# Mutating an antibody Fv against ribosomal protein bL21

The starting design was an antibody Fv modelled against bL21, a protein of the large ribosomal subunit of Neorickettsia.

Target: MLAVVEQGSKQYLVRKGQVISVEKISAEPGKEVEISCVKCVLDEEARPHFGVGTVKAKVLAQERGEKLVIFKKRRRKNSRRRNGHRQYVTILRVTDVTL

Starting design: VH: EVQLVESGGGLVQPGGSLRLSCAASGYTNKIYYDNWVRQAPGKGLEWVGDILNVIDFTNYNQNFKDRFTISRDKSKNTAYLQMNSLRAEDTAVYYCARTLYSFDSITTFDYWGQGTLVTVSS VL: DIQMTQSPSSLSASVGDRVTITCRASESIILVFNYDFNWFQQKPGKAPKLLIYSAKKLESGVPSRFSGSGSGTDFTLTISSLQPEDFATYYCHQDFNGLTAFGQGTKVEIK

Computed backbone of the complex, before any changes:
Amino acid sequence: MLAVVEQGSKQYLVRKGQVISVEKISAEPGKEVEISCVKCVLDEEARPHFGVGTVKAKVLAQERGEKLVIFKKRRRKNSRRRNGHRQYVTILRVTDVTL
Amino acid sequence: EVQLVESGGGLVQPGGSLRLSCAASGYTNKIYYDNWVRQAPGKGLEWVGDILNVIDFTNYNQNFKDRFTISRDKSKNTAYLQMNSLRAEDTAVYYCARTLYSFDSITTFDYWGQGTLVTVSS
Amino acid sequence: DIQMTQSPSSLSASVGDRVTITCRASESIILVFNYDFNWFQQKPGKAPKLLIYSAKKLESGVPSRFSGSGSGTDFTLTISSLQPEDFATYYCHQDFNGLTAFGQGTKVEIK
């Protein structure tokens, strides 16, 4: 089985054993979690199932993502606004995709 | 094996629109992405976006998402690239390429078409 | 967004030479856990062709003189003994979380 993961405006397929990055989940490395960002699960016949199915994953790491550069049309001297918005991410290995 | 054939390229004025097609034939996996990749003359490869065949989910390179739309006609086994508000810098050869998914493997851009040329000029 | 930088942008070599092309990725966190790193070959007037996937695995039908290596942010394509059919442009490529990017290309020309 495969899962369709949605994050922001992006959707991508994941399978058992695959490594992905998601928004922070409060869990320590080594713990298994259930992924909530699943759009649907594709069964063995490639049929989509919405609102059902589960995706489990093992937490590999808790990290800060790469900076997003936010350009302003005007700059002030010594401005320390959030010029590199960094989001916390959780790195996961998918352990199971079930209906 | 899969064969991909792009069509719909040609000469178009700046600000114009064009729709490219990618017709697929031959054996295929149940699950795949159809991708659009472009190459300006003398330049490198640039990914435009993709579409999942099963449920028509799309992803876009952020540079294009306001002007370009990817769609699919399942009955014709054909993916489309709708390009709007075209600019001179959109002049390129446009390829379609297929990423194959199985439940135990992924082969990224395993099949490519031969490309179709889009020229945006006054 | 992932940015991929190849080096060199071009090189000249003779048949039988060992050729090395490097590719550096801008996002290091992705590369610790991501094996979706690929190499493509493109000849003039032709579509690209997959050579190496998962950083080091040869695609079916690719000669064993091609090899890929690397980890972290740095990846290498090596041609152990250059053949006449290997004069082409080579692109690195990475995919992570449904986003894809190519390097700018390395042109390999005959000396």

Binder residues are labelled VH or VL and numbered sequentially along each chain; unlabelled residues belong to the target. All structures and binding outcomes here were predicted by computer, and none was measured.

The heavy chain lay over a largely hydrophobic surface. VH Y33, VH L52 and VH Y101 surrounded L13, while VH I31, VH V54 and VH I55 met A46, L42 and P48, respectively. VH F57 rested against V4, Q11 and K39. In the light chain, VL F33 covered V19 and L60, and VL N97 hydrogen-bonded to Y12 and the S21 backbone.

Each design was made from, and compared with, the best so far, called the parent.

## 1. VL F33->L

What VL F33->L did, in essence, was leave predicted binding as it was. In CDR-L1, leucine kept the ring's contact with V19 but no longer reached L60. A smaller hydrophobic group apparently sufficed in this pose. The starting design remained the parent.

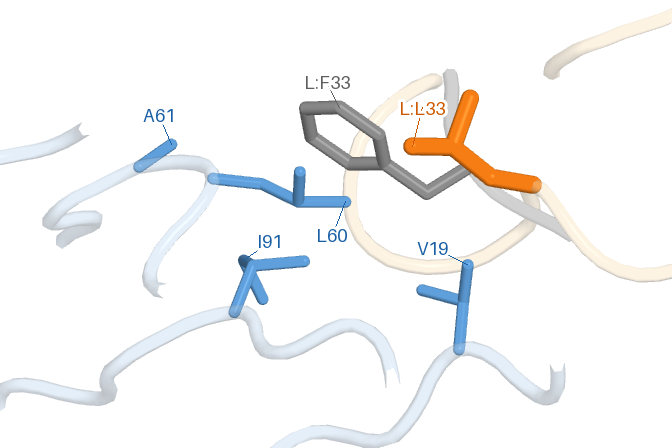
VL F33->L near target V19, L60 and I91, with the old side chain gray, the new one orange and target residues blue. In every panel, a dashed line is a polar contact in that particular model; the text goes by what most predictions agree on, which may be fewer bonds.

## 2. VH I31->L + VH N59->H + VH D104->E

Carrying VH I31->L + VH N59->H + VH D104->E, the binder was predicted to attach about as firmly as the parent. VH L31 added L2 to its contact with A46, but VH H59 lost the asparagine's hydrogen bond to the Q11 backbone. VH E104, like the aspartate, only grazed R15. Gains and losses may have cancelled, and the mutations were not kept.

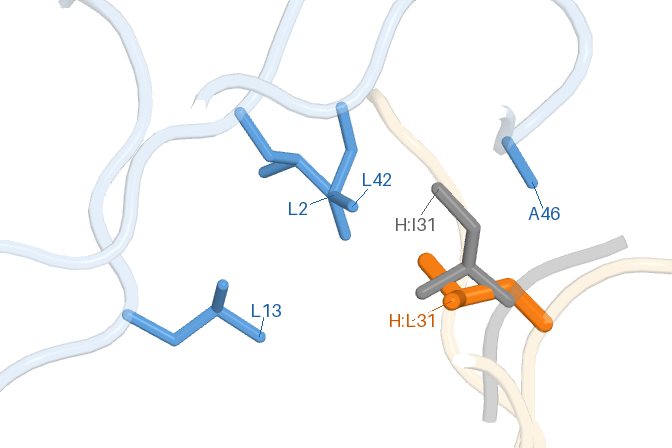
VH I31->L beside target L2, L13, L42 and A46.

## 3. VL G98->N

Following VL G98->N, the target was predicted to be bound better than by the parent. The CDR-L3 glycine had only brushed Y12, whereas asparagine lay against L13 and hydrogen-bonded to its backbone. VH F57 gained Y12 and L13, although the backbone bonds from VH Y33 and VH N59 disappeared.

A strand's exposed backbone offers polar partners whatever its side chains are, which probably suited the new amide. This design became the parent.

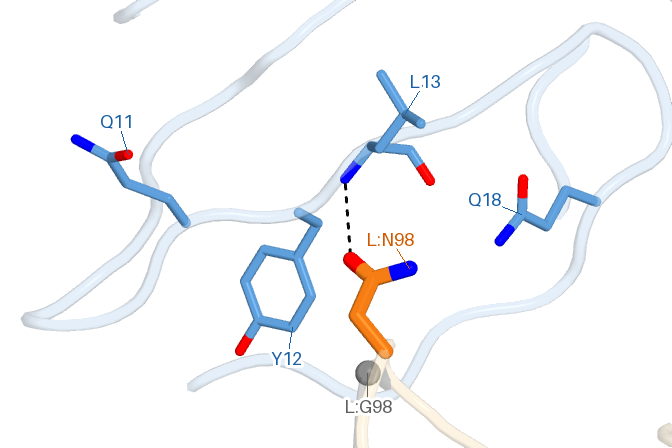
VL G98->N beside target Q11, Y12, L13 and Q18.

## 4. VH V54->Y + VL E27->T

Predicted affinity for VH V54->Y + VL E27->T was severely compromised. The model could not place this binder reliably, so its contacts were unknown. In the parent, VH V54 had rested on L42, while VL E27 scarcely reached E66. Crowding by the large tyrosine was a plausible but untested cause. The pair was discarded.

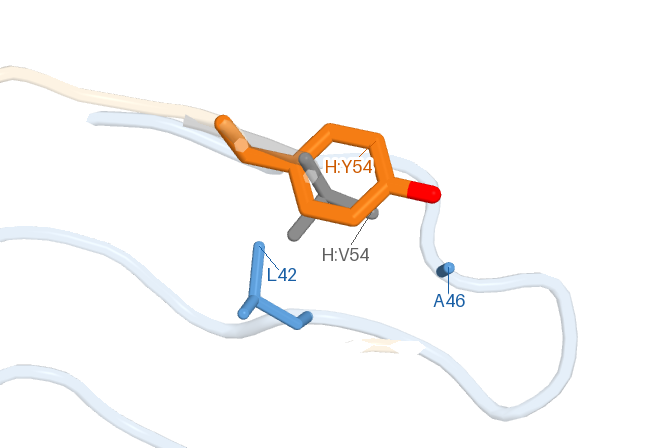
VH V54->Y beside target L42 and A46.

## 5. VL Y35->S + VL K56->S

Computationally, the binder carrying VL Y35->S + VL K56->S bound favorably compared with the parent. Neither position held a lasting target contact before or after, but VL I30 gained contacts with V19 and I20. The smaller side chains may have let CDR-L1 settle differently, although neither could be credited alone. Both were carried forward.

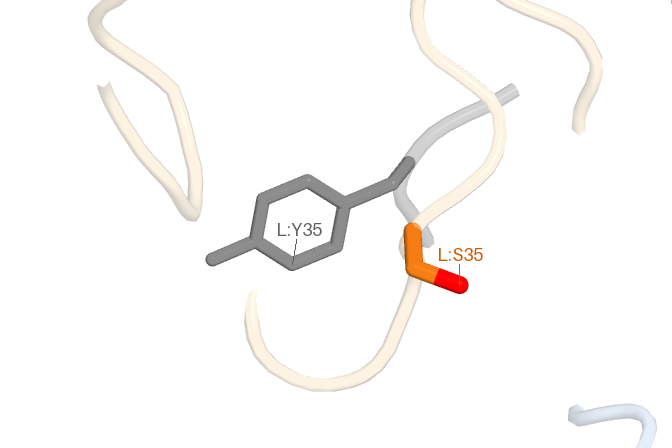
VL Y35->S, with no target residue close enough to be drawn.

## 6. VH V54->I + VL F33->Y + VL N97->D

In the VH V54->I + VL F33->Y + VL N97->D variant, the binder's predicted hold was weaker. VH I54 touched P48 in place of L42. VL Y33 preserved the ring's contacts, which by now included I91. VL D97 kept the S21 backbone bond but lost some packing there, and VL I30 left V19. The cost could not be assigned to one mutation, and the parent stood.

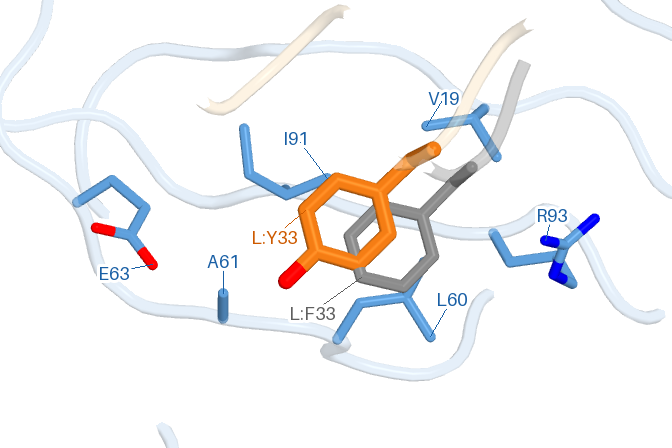
VL F33->Y among target V19, L60, A61, E63, I91 and R93.

## 7. VH L52->W + VH S105->Q + VH I106->V

What VH L52->W + VH S105->Q + VH I106->V did was sharply reduce predicted binding. No dependable pose emerged. VH L52 had sat against L13, whereas the two CDR-H3 residues had made little or no contact. Tryptophan may have fitted poorly in the leucine's space, but it was not tested alone. All three were dropped.

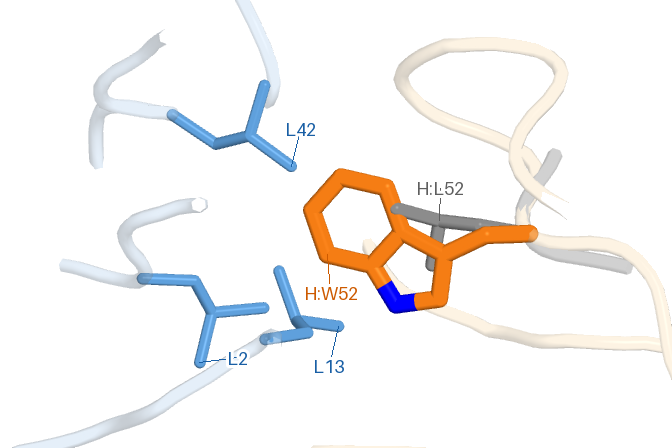
VH L52->W, laid onto the earlier design's pose, near target L2, L13 and L42.

## 8. VH L52->F + VL D36->N

Carrying VH L52->F + VL D36->N, the binder was expected to attach far less firmly. VH F52 reached L42 as well as L13, but VL N98 lost its backbone bond and VL I30 left V19 and I20. VL N36 also gave up the aspartate's charge and its faint contact with R15. Either a displaced pose or the missing charge could have outweighed the added packing. The parent was retained.

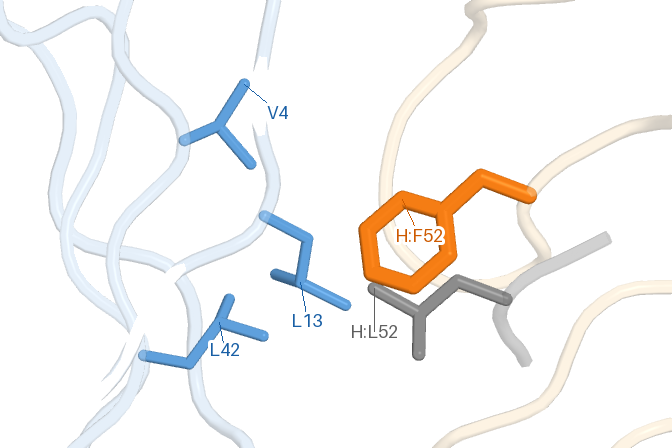
VH L52->F beside target V4, L13 and L42.

## 9. VL D36->Y + VL N97->E

Following VL D36->Y + VL N97->E, modelled binding was much worse than the parent's. VL Y36 formed a hydrogen bond to the V19 backbone, and VL E97 kept the asparagine's contacts with Y12 and S21. However, the acid near R15 was gone, and the VL N98 bond and the VL I30 contacts with V19 and I20 were lost again. The larger side chains may have unseated their neighbours. Neither was kept.

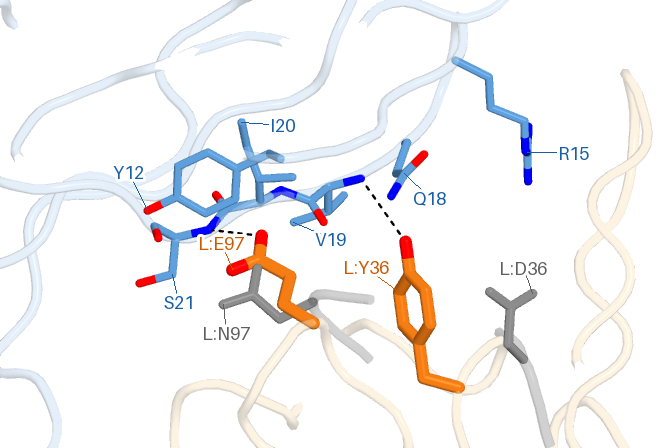
VL N97->E and VL D36->Y near target Y12, R15, V19 and S21.

## 10. VL F33->I

Predicted affinity for VL F33->I was reduced. Isoleucine touched only V19, where phenylalanine had also spanned L60 and I91, and VL I30 lost V19 and I20. Leucine had been tolerated here in design 1, before the ring reached I91. The difference could therefore reflect either the later pose or isoleucine's branching close to the backbone. Phenylalanine stayed.

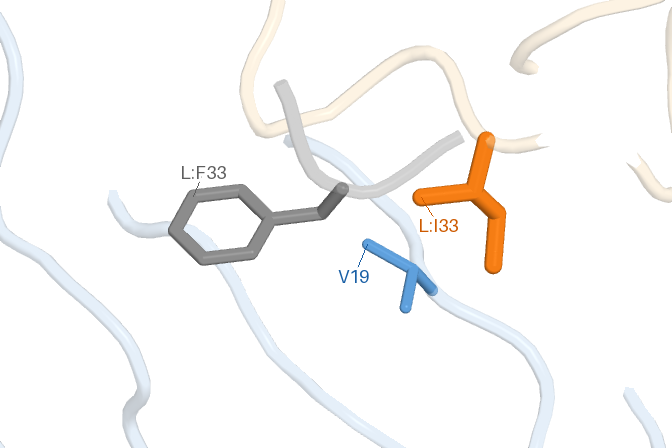
VL F33->I beside target V19, with the old binder laid onto the new pose.

## 11. VH I31->L + VH L52->I + VL I30->S

Computationally, the binder carrying VH I31->L + VH L52->I + VL I30->S compared very unfavorably with the parent. Its placement was too uncertain to read. Since design 2 had tolerated VH L31, suspicion fell on the other two mutations. Serine removed a hydrophobic side chain from V19, I20 and S21, while VH I52 changed the shape facing L13 without changing its size. The set was discarded.

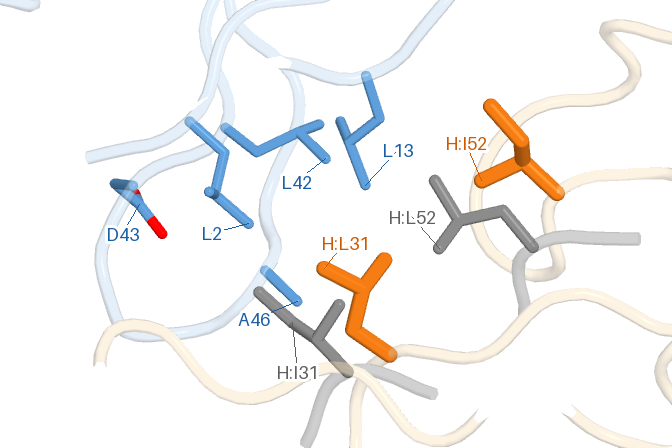
VH I31->L and VH L52->I near target L2, L13, L42 and A46.

## 12. VH Y33->S + VH T107->I + VL V32->K

In the VH Y33->S + VH T107->I + VL V32->K variant, the modelled hold on the target was stronger. Serine gave up the tyrosine's contact with L13, and the other two positions stayed clear of the target. Elsewhere, VH I31 gained L42 and VL N98 gained Y12. Removing a ring might have eased the fit, but the contacts did not clearly explain the gain. All three entered the parent.

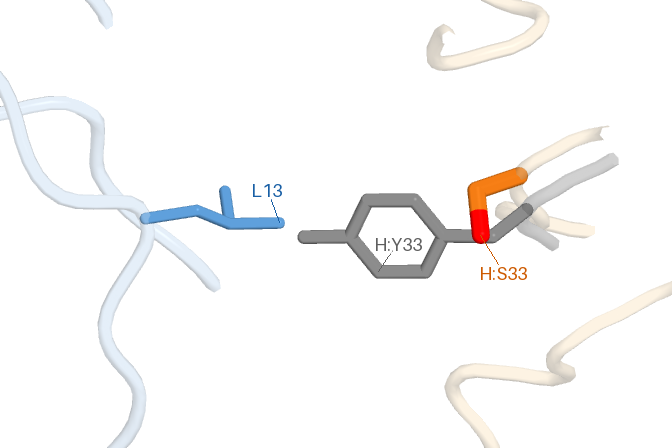
VH Y33->S beside target L13.

## 13. VH F57->A

What VH F57->A did was greatly reduce predicted binding. The CDR-H2 ring had covered V4, Q11, Y12 and L13, and alanine retained only Q11. VH I55 shifted from L42 toward V4, and a restored bond from VH N59 to the Q11 backbone did not compensate. This single mutation suggested that broad coverage of these strand residues anchored the interface. Phenylalanine was retained.

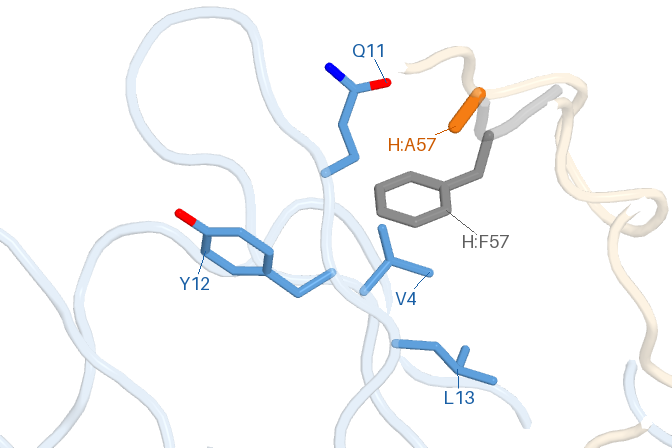
VH F57->A beside target V4, Q11, Y12 and L13.

## 14. VH I106->P + VL T100->Q

Carrying VH I106->P + VL T100->Q, the binder was predicted to attach more firmly. Proline settled against R15, a loop residue that isoleucine had only skimmed. VL Q100, like the threonine, made no lasting contact, while nearby VL F96 gained V19 and I20. Proline restricts the backbone and may have steadied CDR-H3, though its contribution was not isolated. Both were carried forward.

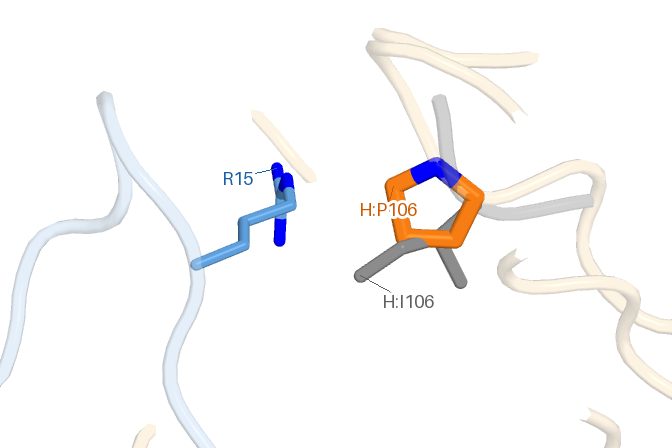
VH I106->P beside target R15.

## 15. VH I31->L + VL F96->I

Following VH I31->L + VL F96->I, the target was predicted to be bound about as well as by the parent. VH L31 matched the isoleucine's contacts with L2, L42 and A46. VL I96 lost the ring's contacts with V19, I20 and S21, while VH K30 formed a salt bridge with E45. The ring was either dispensable or compensated for, and the parent did not change.

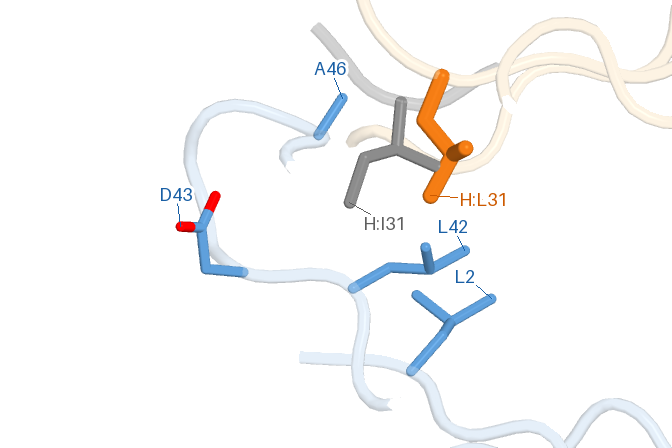
VH I31->L among target L2, L42, D43 and A46.

## 16. VL I29->N + VL F96->V

Predicted affinity for VL I29->N + VL F96->V was essentially unaltered. VL N29 stayed against E63 and added a hydrogen bond, as an amide can with a carboxylate. VL V96 fell out of contact with the target, again suggesting that the ring could be spared. Neither mutation was adopted.

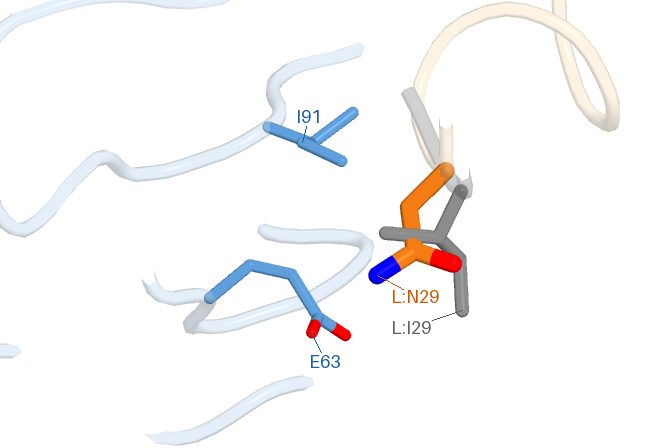
VL I29->N near target E63 and I91.

## 17. VH I31->T + VL I29->Y + VL N98->H

Computationally, the binder carrying VH I31->T + VL I29->Y + VL N98->H bound unfavorably compared with the parent. VL Y29 still met E63, and VL H98 kept the L13 backbone bond while adding Y12. The smaller, more polar VH T31 kept L2 but lost L42 and A46, and VL D36 lost a salt bridge that the parent made with R15. Either loss might explain the decline. The mutations were dropped.

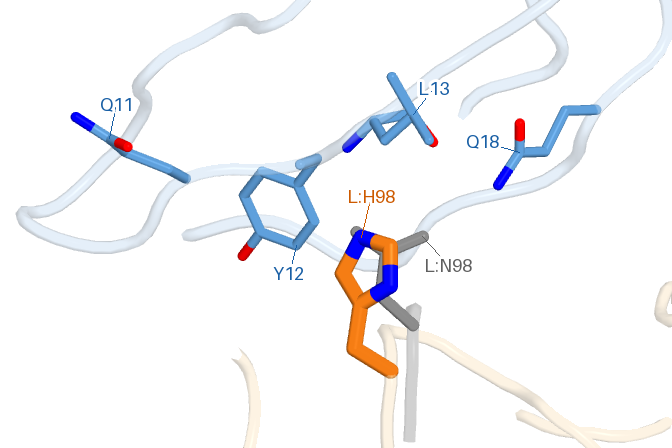
VL N98->H beside target Q11, Y12, L13 and Q18.

## The final design

Design 14 was the best overall, with a confidently modelled interface and far better predicted binding than the start. It carried VH Y33->S + VH I106->P + VH T107->I and VL V32->K + VL Y35->S + VL K56->S + VL G98->N + VL T100->Q.

Final design: VH: EVQLVESGGGLVQPGGSLRLSCAASGYTNKIYSDNWVRQAPGKGLEWVGDILNVIDFTNYNQNFKDRFTISRDKSKNTAYLQMNSLRAEDTAVYYCARTLYSFDSPITFDYWGQGTLVTVSS VL: DIQMTQSPSSLSASVGDRVTITCRASESIILKFNSDFNWFQQKPGKAPKLLIYSASKLESGVPSRFSGSGSGTDFTLTISSLQPEDFATYYCHQDFNNLQAFGQGTKVEIK

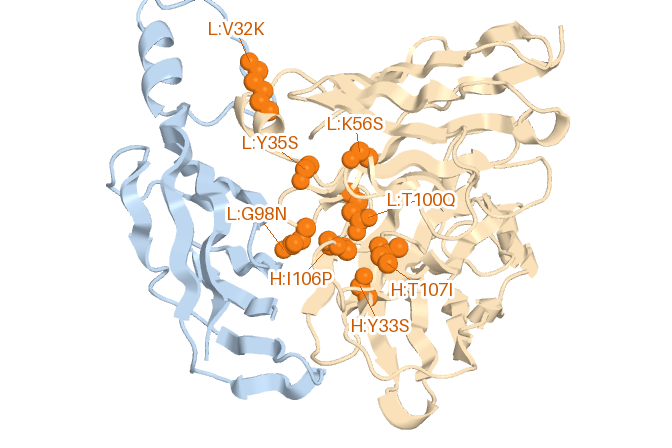
The final complex, with the target pale blue, the binder pale orange and side chains that differ from the start as orange spheres.

## What the predictions favored

The clearest preferences, each shown by a single mutation, were an aromatic ring at VH 57 over V4, Q11, Y12 and L13, and asparagine at VL 98 bonding to the L13 backbone. Phenylalanine at VL 33 covered V19, L60 and I91 better than isoleucine did.

Evidence from combined mutations favored leucine at VH 52 against L13, valine at VH 54, and isoleucine or leucine at VH 31 over L2, L42 and A46. It also favored isoleucine at VL 30, asparagine at VL 97 by the S21 backbone, and aspartate at VL 36 with proline at VH 106 around R15. VL 29 and VL 96 appeared more permissive.

The predictions argued against stripping the VH 57 ring and, less directly, against bulky aromatics at VH 52 or VH 54 and removal of the acid facing R15. An added contact was no guarantee of better predicted binding, particularly when the bond to the L13 backbone was lost along the way.